Side-chain changes in a nanobody directed at the protease Prp

The site considered here on the ribosomal processing cysteine protease Prp from Mesoaciditogaceae poses a mixed chemical problem. Strands and helices present backbone polar groups, greasy side chains and charges of both signs close together, and a binder must cover them while compensating for the water it displaces. All structures and shifts in binding described here come from computation, and none has been checked by experiment.

The target sequence is: MTRCDFFLESGEYIGFKISGHVGLGVKGKDLVCASVSALSQSTLIGLNEVLKMDIDYKIEDGMIECHLKESNECAQKIVSTLHRTLDQLSKQYPKNVSVFGTEVKR

The starting nanobody (VHH) is: QVQLQESGGGLVQAGSSLRLACAATGSIRSFRSLGWYRQAPGKQRGMVAIINNNDITIYADSVKGRFTISRDNAKNTVYLQMNSLKPEDTATYYCHALRYRLPPRPGAFDVYWGQGTQVTVSS

Co-folded model of the target and the binder:
């Protein structure tokens, strides 16, 4: 199960974390893992390399975590694209992907 | 237009159970995320439980095994079953919902909070 957590403050993204068991064993699971990995990496590239934002991120075995130090409209659109795309993927593969939005205080 | 209203709070003794309910004025199927948060005096509001569109749940560590979130789409209601209550569970409990904003409005989410219901657990 790949778990996708999106962290919000008053409805705006402040970070996300994608983690869990991915891409091992069954053929269908490999495709889902590759899709989640590609989408997550594309999002980090958009934030860091394209927008030139100063973000905190970690990439470890089975885990990608990102924290936004600042907010702007373009960053919100990029993270929202990831979130909504993963939502659609979770509807297609509900046993493989779960997505949560959590309100936090900064 | 959407409103959330909590009910079921009260004063109970430690070890007791309570069931909170949060009624919505619209379909709860439209919400991306439904949950319960709580705030004790002098503390920040924190997550208690969240249920997603696929009925998968997450809980704060302090309530795992004691609390259960659920929903009834026909009644447009989300519940929090609270068992084995402790004095540390004393707080105002808030219902929370997120819905994706629809074009043309900017921003990611419409955020909805209830007004809160008090739970007090005496020793």
């Amino acid at each position: 199960m790949t778990r996708c957590d999106f962290f919000l403050e008053s409805g705006e993204y402040i970070g996300f974390k994608i983690s869990g068991h991915v891409g091992l064993g069954v053929k269908g699971k490999d495709l889902v893992c590759a899709s989640v990995s590609a989408l997550s990496q594309s999002t980090l590239i958009g934030l860091n390399e394209v927008l030139k934002m100063d973000i905190d991120y970690k990439i470890e075995d089975g885990m990608i975590e990102c924290h936004l130090k600042e907010s702007n409209e373009c960053a919100q659109k990029i993270v929202s694209t990831l979130h909504r795309t993963l939502d659609q993927l979770s509807k297609q593969y509900p046993k493989n992907v779960s997505v949560f939005g959590t309100e936090v205080k900064r | 237009q959407v409103q959330l209203q909590e009910s079921g709070g009260g004063l109970v003794q430690a070890g007791s159970s309570l069931r909170l309910a949060c009624a919505a004025t619209g379909s709860i199927r439209s919400f991306r995320s439904l949950g319960w948060y709580r705030q004790a005096p002098g503390k920040q509001r924190g997550m208690v439980a969240i249920i997603n569109n696929n009925d998968i749940t997450i809980y704060a560590d302090s309530v795992k095994g004691r609390f259960t979130i659920s929903r009834d789409n026909a009644k447009n209601t989300v519940y929090l079953q609270m068992n084995s209550l402790k004095p540390e569970d004393t707080a105002t409990y808030y219902c929370h919902a997120l819905r994706y904003r629809l074009p043309p409005r900017p921003g990611a989410f419409d955020v909805y909070w209830g007004q809160g219901t008090q739970v007090t657990v005496s020793s």

Numbering runs sequentially along each chain and follows no antibody scheme. Initially the binder's CDR2, Ser33 and several framework residues lie along the target strand from Val99 to Glu103, while CDR3 reaches the helix bearing His83, Arg84 and Asp87. Each candidate is made from the baseline, the best design so far, and compared with it. All changes are in the binder.

N54L comes out far behind in the prediction. Asn54 of CDR2 only grazes target Ser90 and Pro94, yet with leucine no reliable binding arrangement emerges. A hydrophobic group may suit this partly polar rim badly, although such light contact does not explain so large an effect.

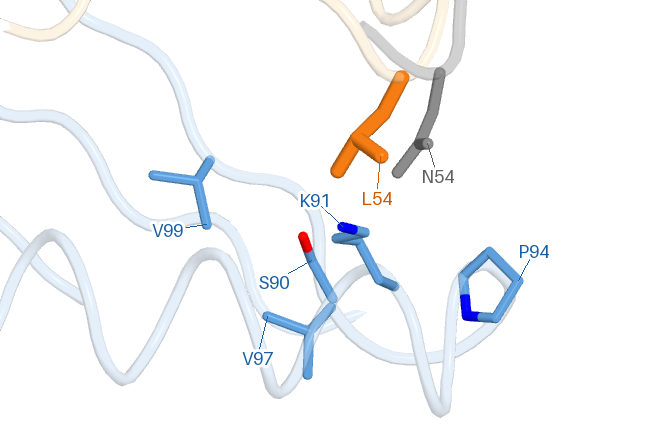
N54L is overlaid on the earlier pose near target Ser90 and Pro94, with the old side chain gray, the new one orange and target residues blue. Throughout, dashed lines are the polar contacts of just the one model drawn; only those that persist from model to model count as bonds in the text.

N52S/T57V is strongly disfavored by the calculation. In CDR2, Asn52 hydrogen-bonds to the backbone of target Val99 and rests against target Phe100, which Thr57 merely brushes. The candidate cannot be placed with confidence. Serine may be too short to reach the backbone, but the two changes are not separated.

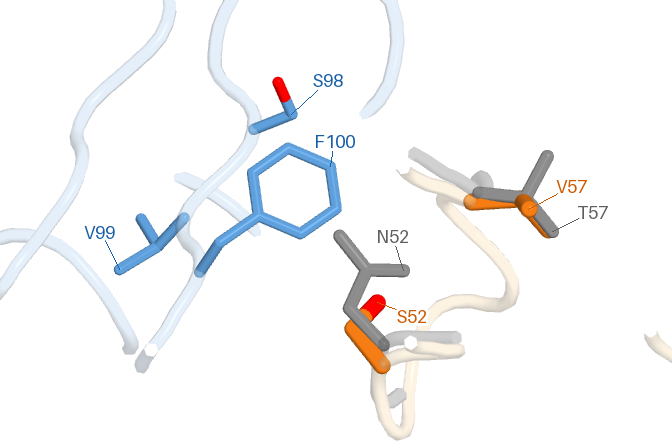
N52S/T57V is overlaid on the earlier pose beside target Ser98, Val99 and Phe100.

With R32Q/R101V, computed binding goes up. Arg32 of CDR1 forms a salt bridge with target Asp87, whereas glutamine hydrogen-bonds to target His83. CDR3 position 101 bonds to target Arg84 through its backbone, so valine keeps that link. Shedding positive charge near Arg84 may help, though neither change can be credited alone. Both enter the baseline.

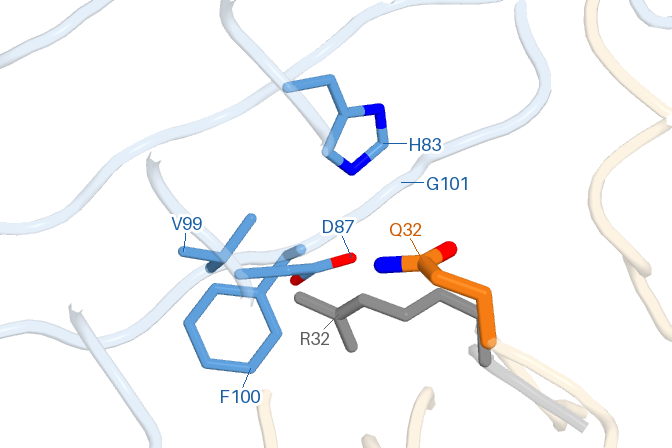
R32Q is shown with target His83, Asp87 and Val99 to Gly101.

V111Q falls behind in the prediction. Val111 of CDR3 just skims target Ser10 and Gly11. Glutamine reaches a hydrogen bond with target Glu103, but binder Leu98 loses its packing on target Leu8. An exposed polar bond may be poor compensation for that hydrophobic contact, and valine stays.

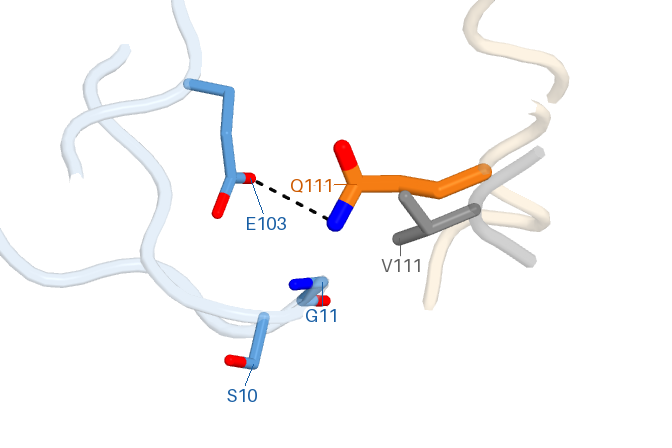
V111Q is shown with target Ser10, Gly11 and Glu103.

L102Q/F109I comes out far ahead in the prediction. In CDR3, Leu102 hardly meets target Arg84, and glutamine makes no lasting contact. Phe109 lies against target Leu8, Tyr13 and His83; isoleucine keeps Leu8 and Tyr13 and exchanges His83 for Gly11. Binder Tyr100 also gains packing on target Asp87. The smaller side chain may let the loop settle, while glutamine suits an exposed position. The pair is carried forward.

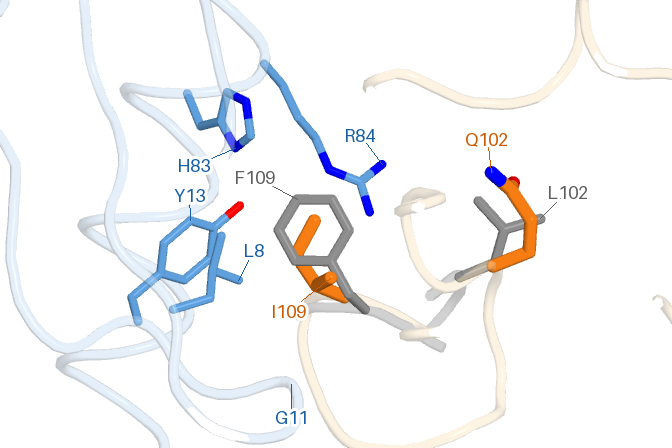
L102Q/F109I is shown with target Leu8, Gly11, Tyr13, His83 and Arg84.

Computed binding drops sharply with I50R/V111T. Ile50 of CDR2 packs against target Thr102. Arginine does so too and adds a hydrogen bond to the target Gly101 backbone, but framework Met47 loses contact with Thr102. Thr111, like valine, stays marginal. Confining a long, charged side chain against the strand plausibly costs more than the new bond returns.

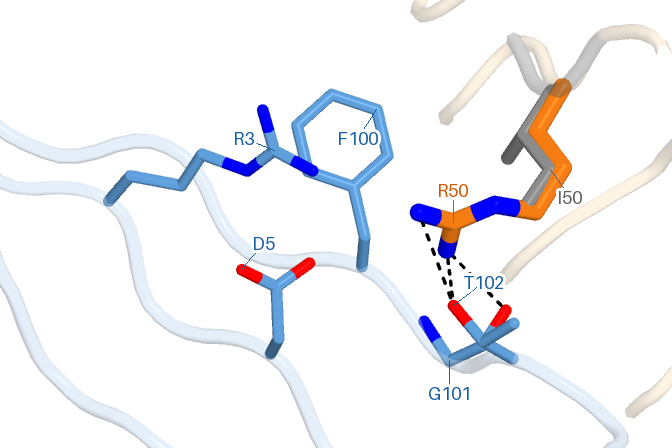
I50R is shown with target Arg3, Asp5 and Phe100 to Thr102.

The calculation heavily disfavors N52F/V101E, which yields no dependable pose. A phenylalanine side chain cannot reproduce the bond from binder Asn52 to the target Val99 backbone, and its ring needs more room. Glutamate could in principle keep the backbone bond from position 101 to target Arg84, so position 52 is the likelier cause.

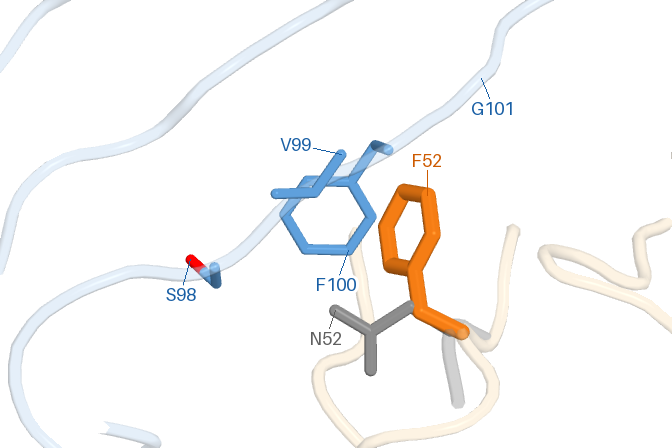
N52F is overlaid on the earlier pose along target Ser98 to Gly101.

L98M/V101P leaves computed binding about level, and the baseline stands. In CDR3, Leu98 sits on target Gly101, and methionine also reaches target Leu8. Proline, which lacks a backbone NH, loses the bond that Val101 makes to target Arg84, and binder Ala108 comes off target Tyr13. The gain and the losses may cancel.

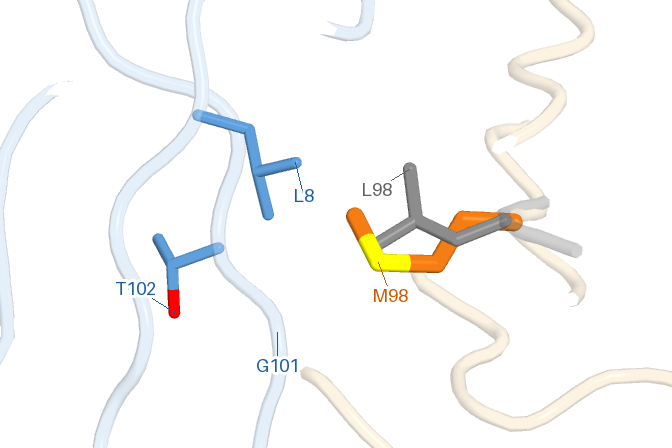
L98M is shown with target Leu8, Gly101 and Thr102.

I50V/Y100F is favored by the calculation and becomes the baseline. Valine retains the packing of Ile50 on target Thr102. Binder Phe100 covers target His83, Arg84 and Asp87 as tyrosine does, without the hydrogen bond to Asp87, suggesting that the ring matters more than the hydroxyl. Elsewhere, binder Gln44 meets target Lys105 and the Ala108 backbone bonds to target Arg84, while Met47 leaves Thr102. The share of each change is unknown.

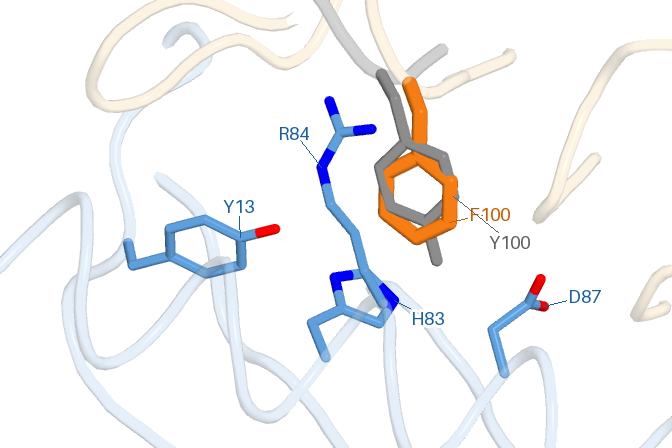
Y100F is shown with target Tyr13, His83, Arg84 and Asp87.

For N52L/F100Y, computed binding falls steeply and the complex is no longer modelled reliably. Tyrosine at binder position 100 fits against the helix in earlier baselines, which directs suspicion to Leu52. Leucine is close to asparagine in size but has no amide to offer the target Val99 backbone.

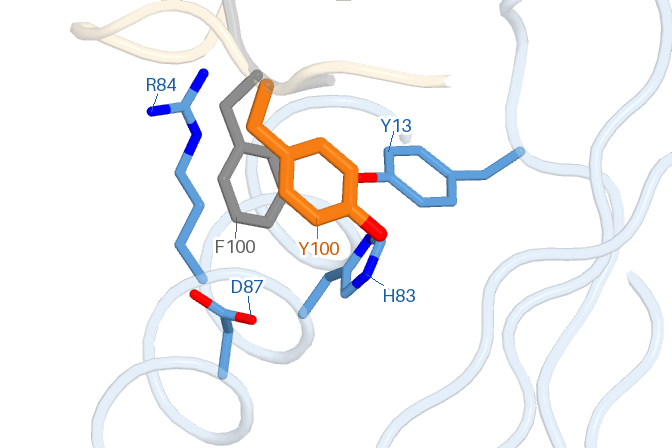
F100Y is overlaid on the earlier pose near target His83, Arg84 and Asp87.

I58W/G107F ends up well behind in the prediction, without a trustworthy pose. Ile58 of CDR2 lies against target Arg3 and Phe100, while Gly107 of CDR3 has no persistent partner. Tryptophan could crowd the strand surface, and replacing glycine could restrict the loop's shape; either might be responsible.

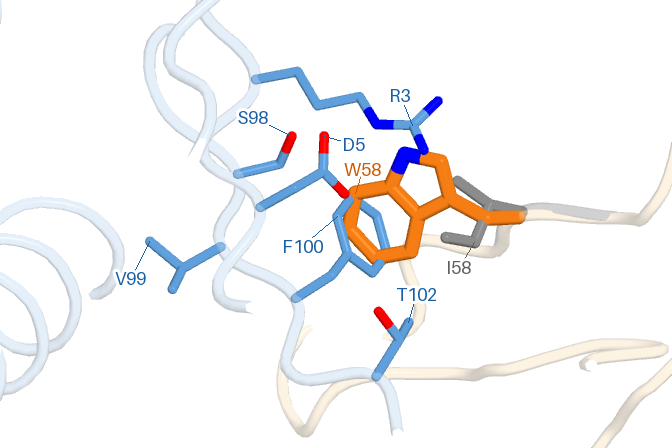
I58W is overlaid on the earlier pose near target Arg3, Asp5, Phe100 and Thr102.

N52R/L98Y sends computed binding far down, and its placement is uncertain. Arginine can donate hydrogen bonds, but is probably too long to replace Asn52 at the target Val99 backbone. Tyrosine adds bulk where Leu98 lies on target Gly101. Every replacement of Asn52 fares badly, although each comes with a second change.

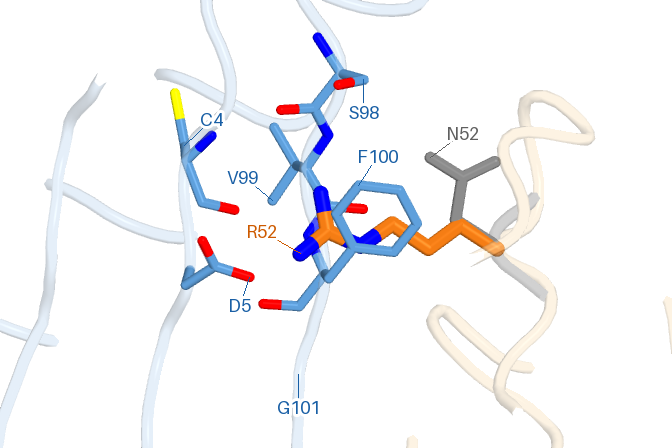
N52R is overlaid on the earlier pose near target Asp5 and Ser98 to Gly101.

V111A comes out ahead in the prediction and is retained. Valine lightly touches target Gly11 and Glu103, and alanine only Gly11. The new contacts appear elsewhere: binder Gln32 now packs against and hydrogen-bonds to target His83, and bonds to the target Val99 backbone. A smaller residue may let the nanobody seat more closely, consistent with the poorer result for glutamine here.

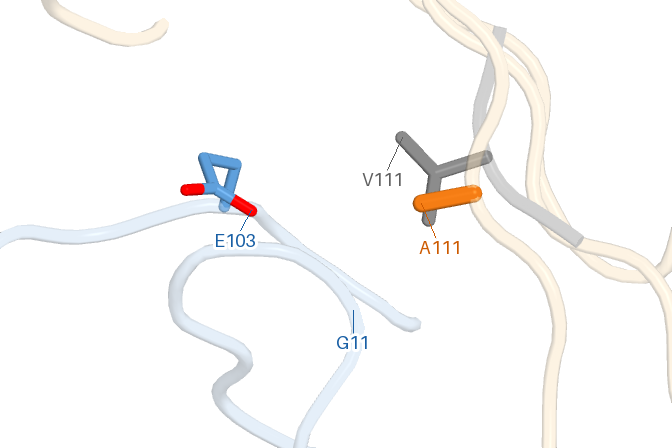
V111A is shown with target Gly11 and Glu103.

Computed binding goes down with I58Q/V101E. Gln58 keeps isoleucine's packing on target Arg3 and Phe100 and adds a hydrogen bond to Arg3. Glu101 keeps the backbone bond to target Arg84, with no salt bridge appearing. Binder Gln32, however, loses its bond to the target Gly101 backbone. The added polar groups may not repay their loss of water.

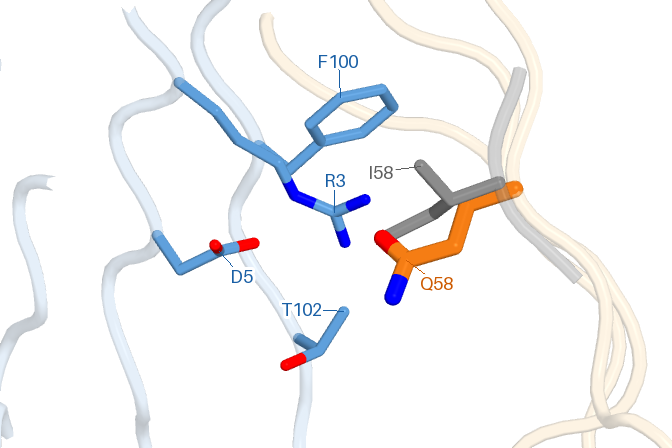
I58Q is shown with target Arg3, Asp5, Phe100 and Thr102.

V50F/T57A is disfavored by a wide margin in the calculation. Val50 by now only brushes target Phe100 to Thr102, and phenylalanine packs against Thr102; Ala57 gives up threonine's faint contact with target Phe100. Binder Gln32 loses both target His83 and the Val99 backbone. The ring may prop the nanobody away from the strand, though the alanine could contribute.

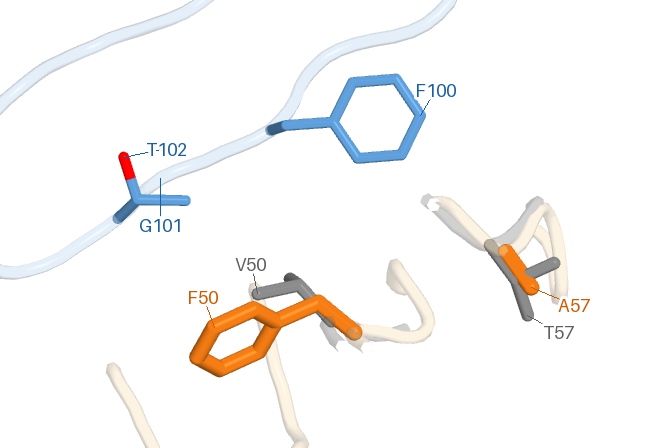
V50F/T57A is shown with target Phe100, Gly101 and Thr102.

L98F trails the baseline in the prediction. Phenylalanine keeps leucine's contacts with target Leu8 and Gly101 and extends to His83, while binder Ala108 and Ile109 gain target Tyr13 and Gly11, respectively. Yet binder Gln32 again loses His83 and the Val99 backbone. The ring appears to compete with Gln32 for space, so more packing does not mean better predicted binding.

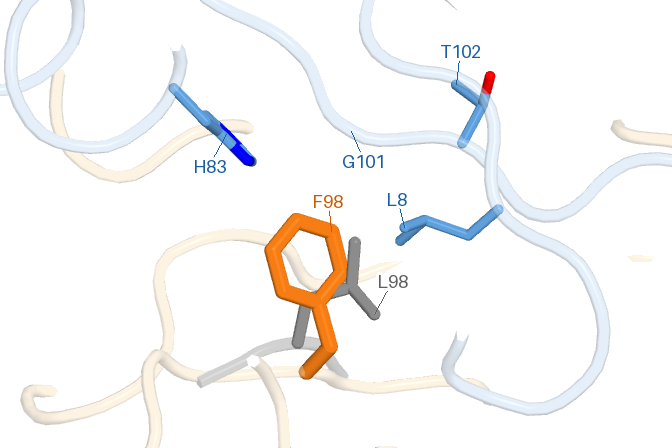
L98F is shown with target Leu8, His83, Gly101 and Thr102.

With S33K/I109L, computed binding declines greatly and no convincing pose is found. Ser33 of CDR1 fits against target Gly101 and hydrogen-bonds to its backbone, probably leaving little room for lysine. Leucine is a milder change, although its different branching could disturb the packing of Ile109 on target Leu8 and Tyr13.

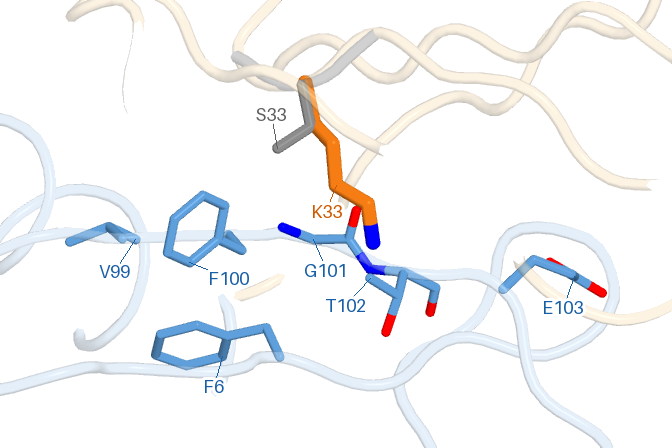
S33K is overlaid on the earlier pose near target Phe6 and Val99 to Glu103.

S33L/N54E finishes far behind in the prediction, also lacking a reliable pose. Leucine removes the small hydroxyl side chain next to target Gly101. Binder Asn54 now hydrogen-bonds to both the side chain and backbone of target Ser90, and glutamate is longer and cannot donate such bonds. Either loss could account for the result.

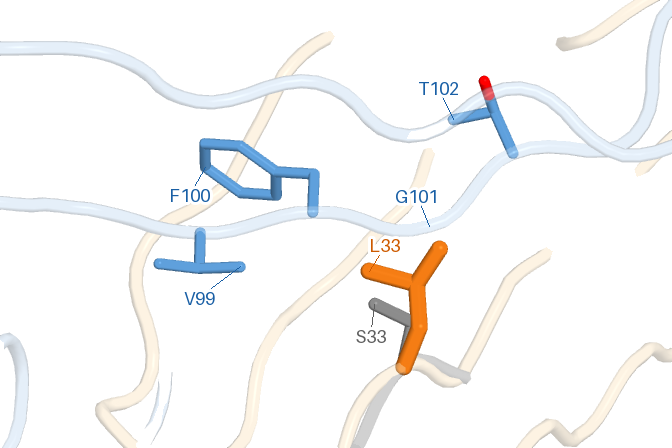
S33L is overlaid on the earlier pose along target Val99 to Thr102.

The best design overall is the V111A candidate, which carries R32Q/I50V/Y100F/R101V/L102Q/F109I/A111 relative to the start, the last of these from V111A. Its interface is modelled with confidence, and its predicted binding is far better than that of the starting nanobody.

Its sequence is: QVQLQESGGGLVQAGSSLRLACAATGSIRSFQSLGWYRQAPGKQRGMVAVINNNDITIYADSVKGRFTISRDNAKNTVYLQMNSLKPEDTATYYCHALRFVQPPRPGAIDAYWGQGTQVTVSS

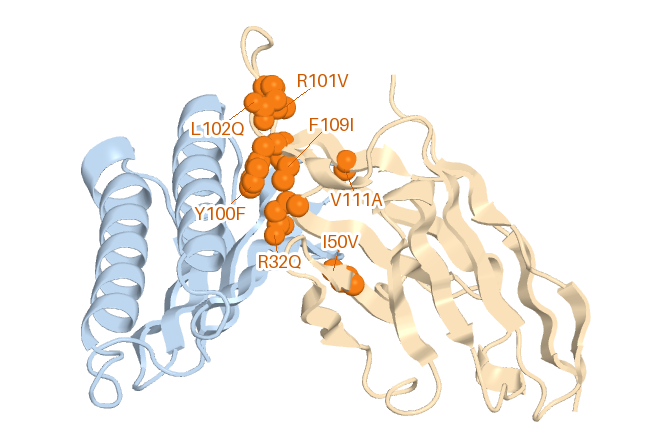
The final complex is shown with the target pale blue, the binder pale orange and side chains that differ from the start as orange spheres.

Against this target, the predictions favor compact polar side chains that meet the strand backbone: binder Asn52 at Val99, Ser33 at Gly101, and Gln32 at both, as well as at His83. Framework Tyr37 continues this pattern at the backbone of target Glu103, a residue also covered by binder His96 and Trp113. On the helix, the favored arrangement has binder Phe100 across His83, Arg84 and Asp87, backbone bonds from Val101 and Ala108 to Arg84, Asn53 bonded to Asp87, and Asn54 to Ser90.

Moderate aliphatic side chains suit the packing positions: binder Ile56 and Ile58 on target Phe100, Leu98 on Leu8 and Gly101, and Ile109 on Leu8 and Tyr13, with small residues at binder positions 50 and 111. The calculations argue against replacing Ser33, Asn52 or Asn54, against bulky or charged groups along the strand, and against added contacts that cost Gln32 its own. Since many changes come in pairs, the clearest individual evidence is for keeping Asn54 and Leu98 and for alanine at position 111.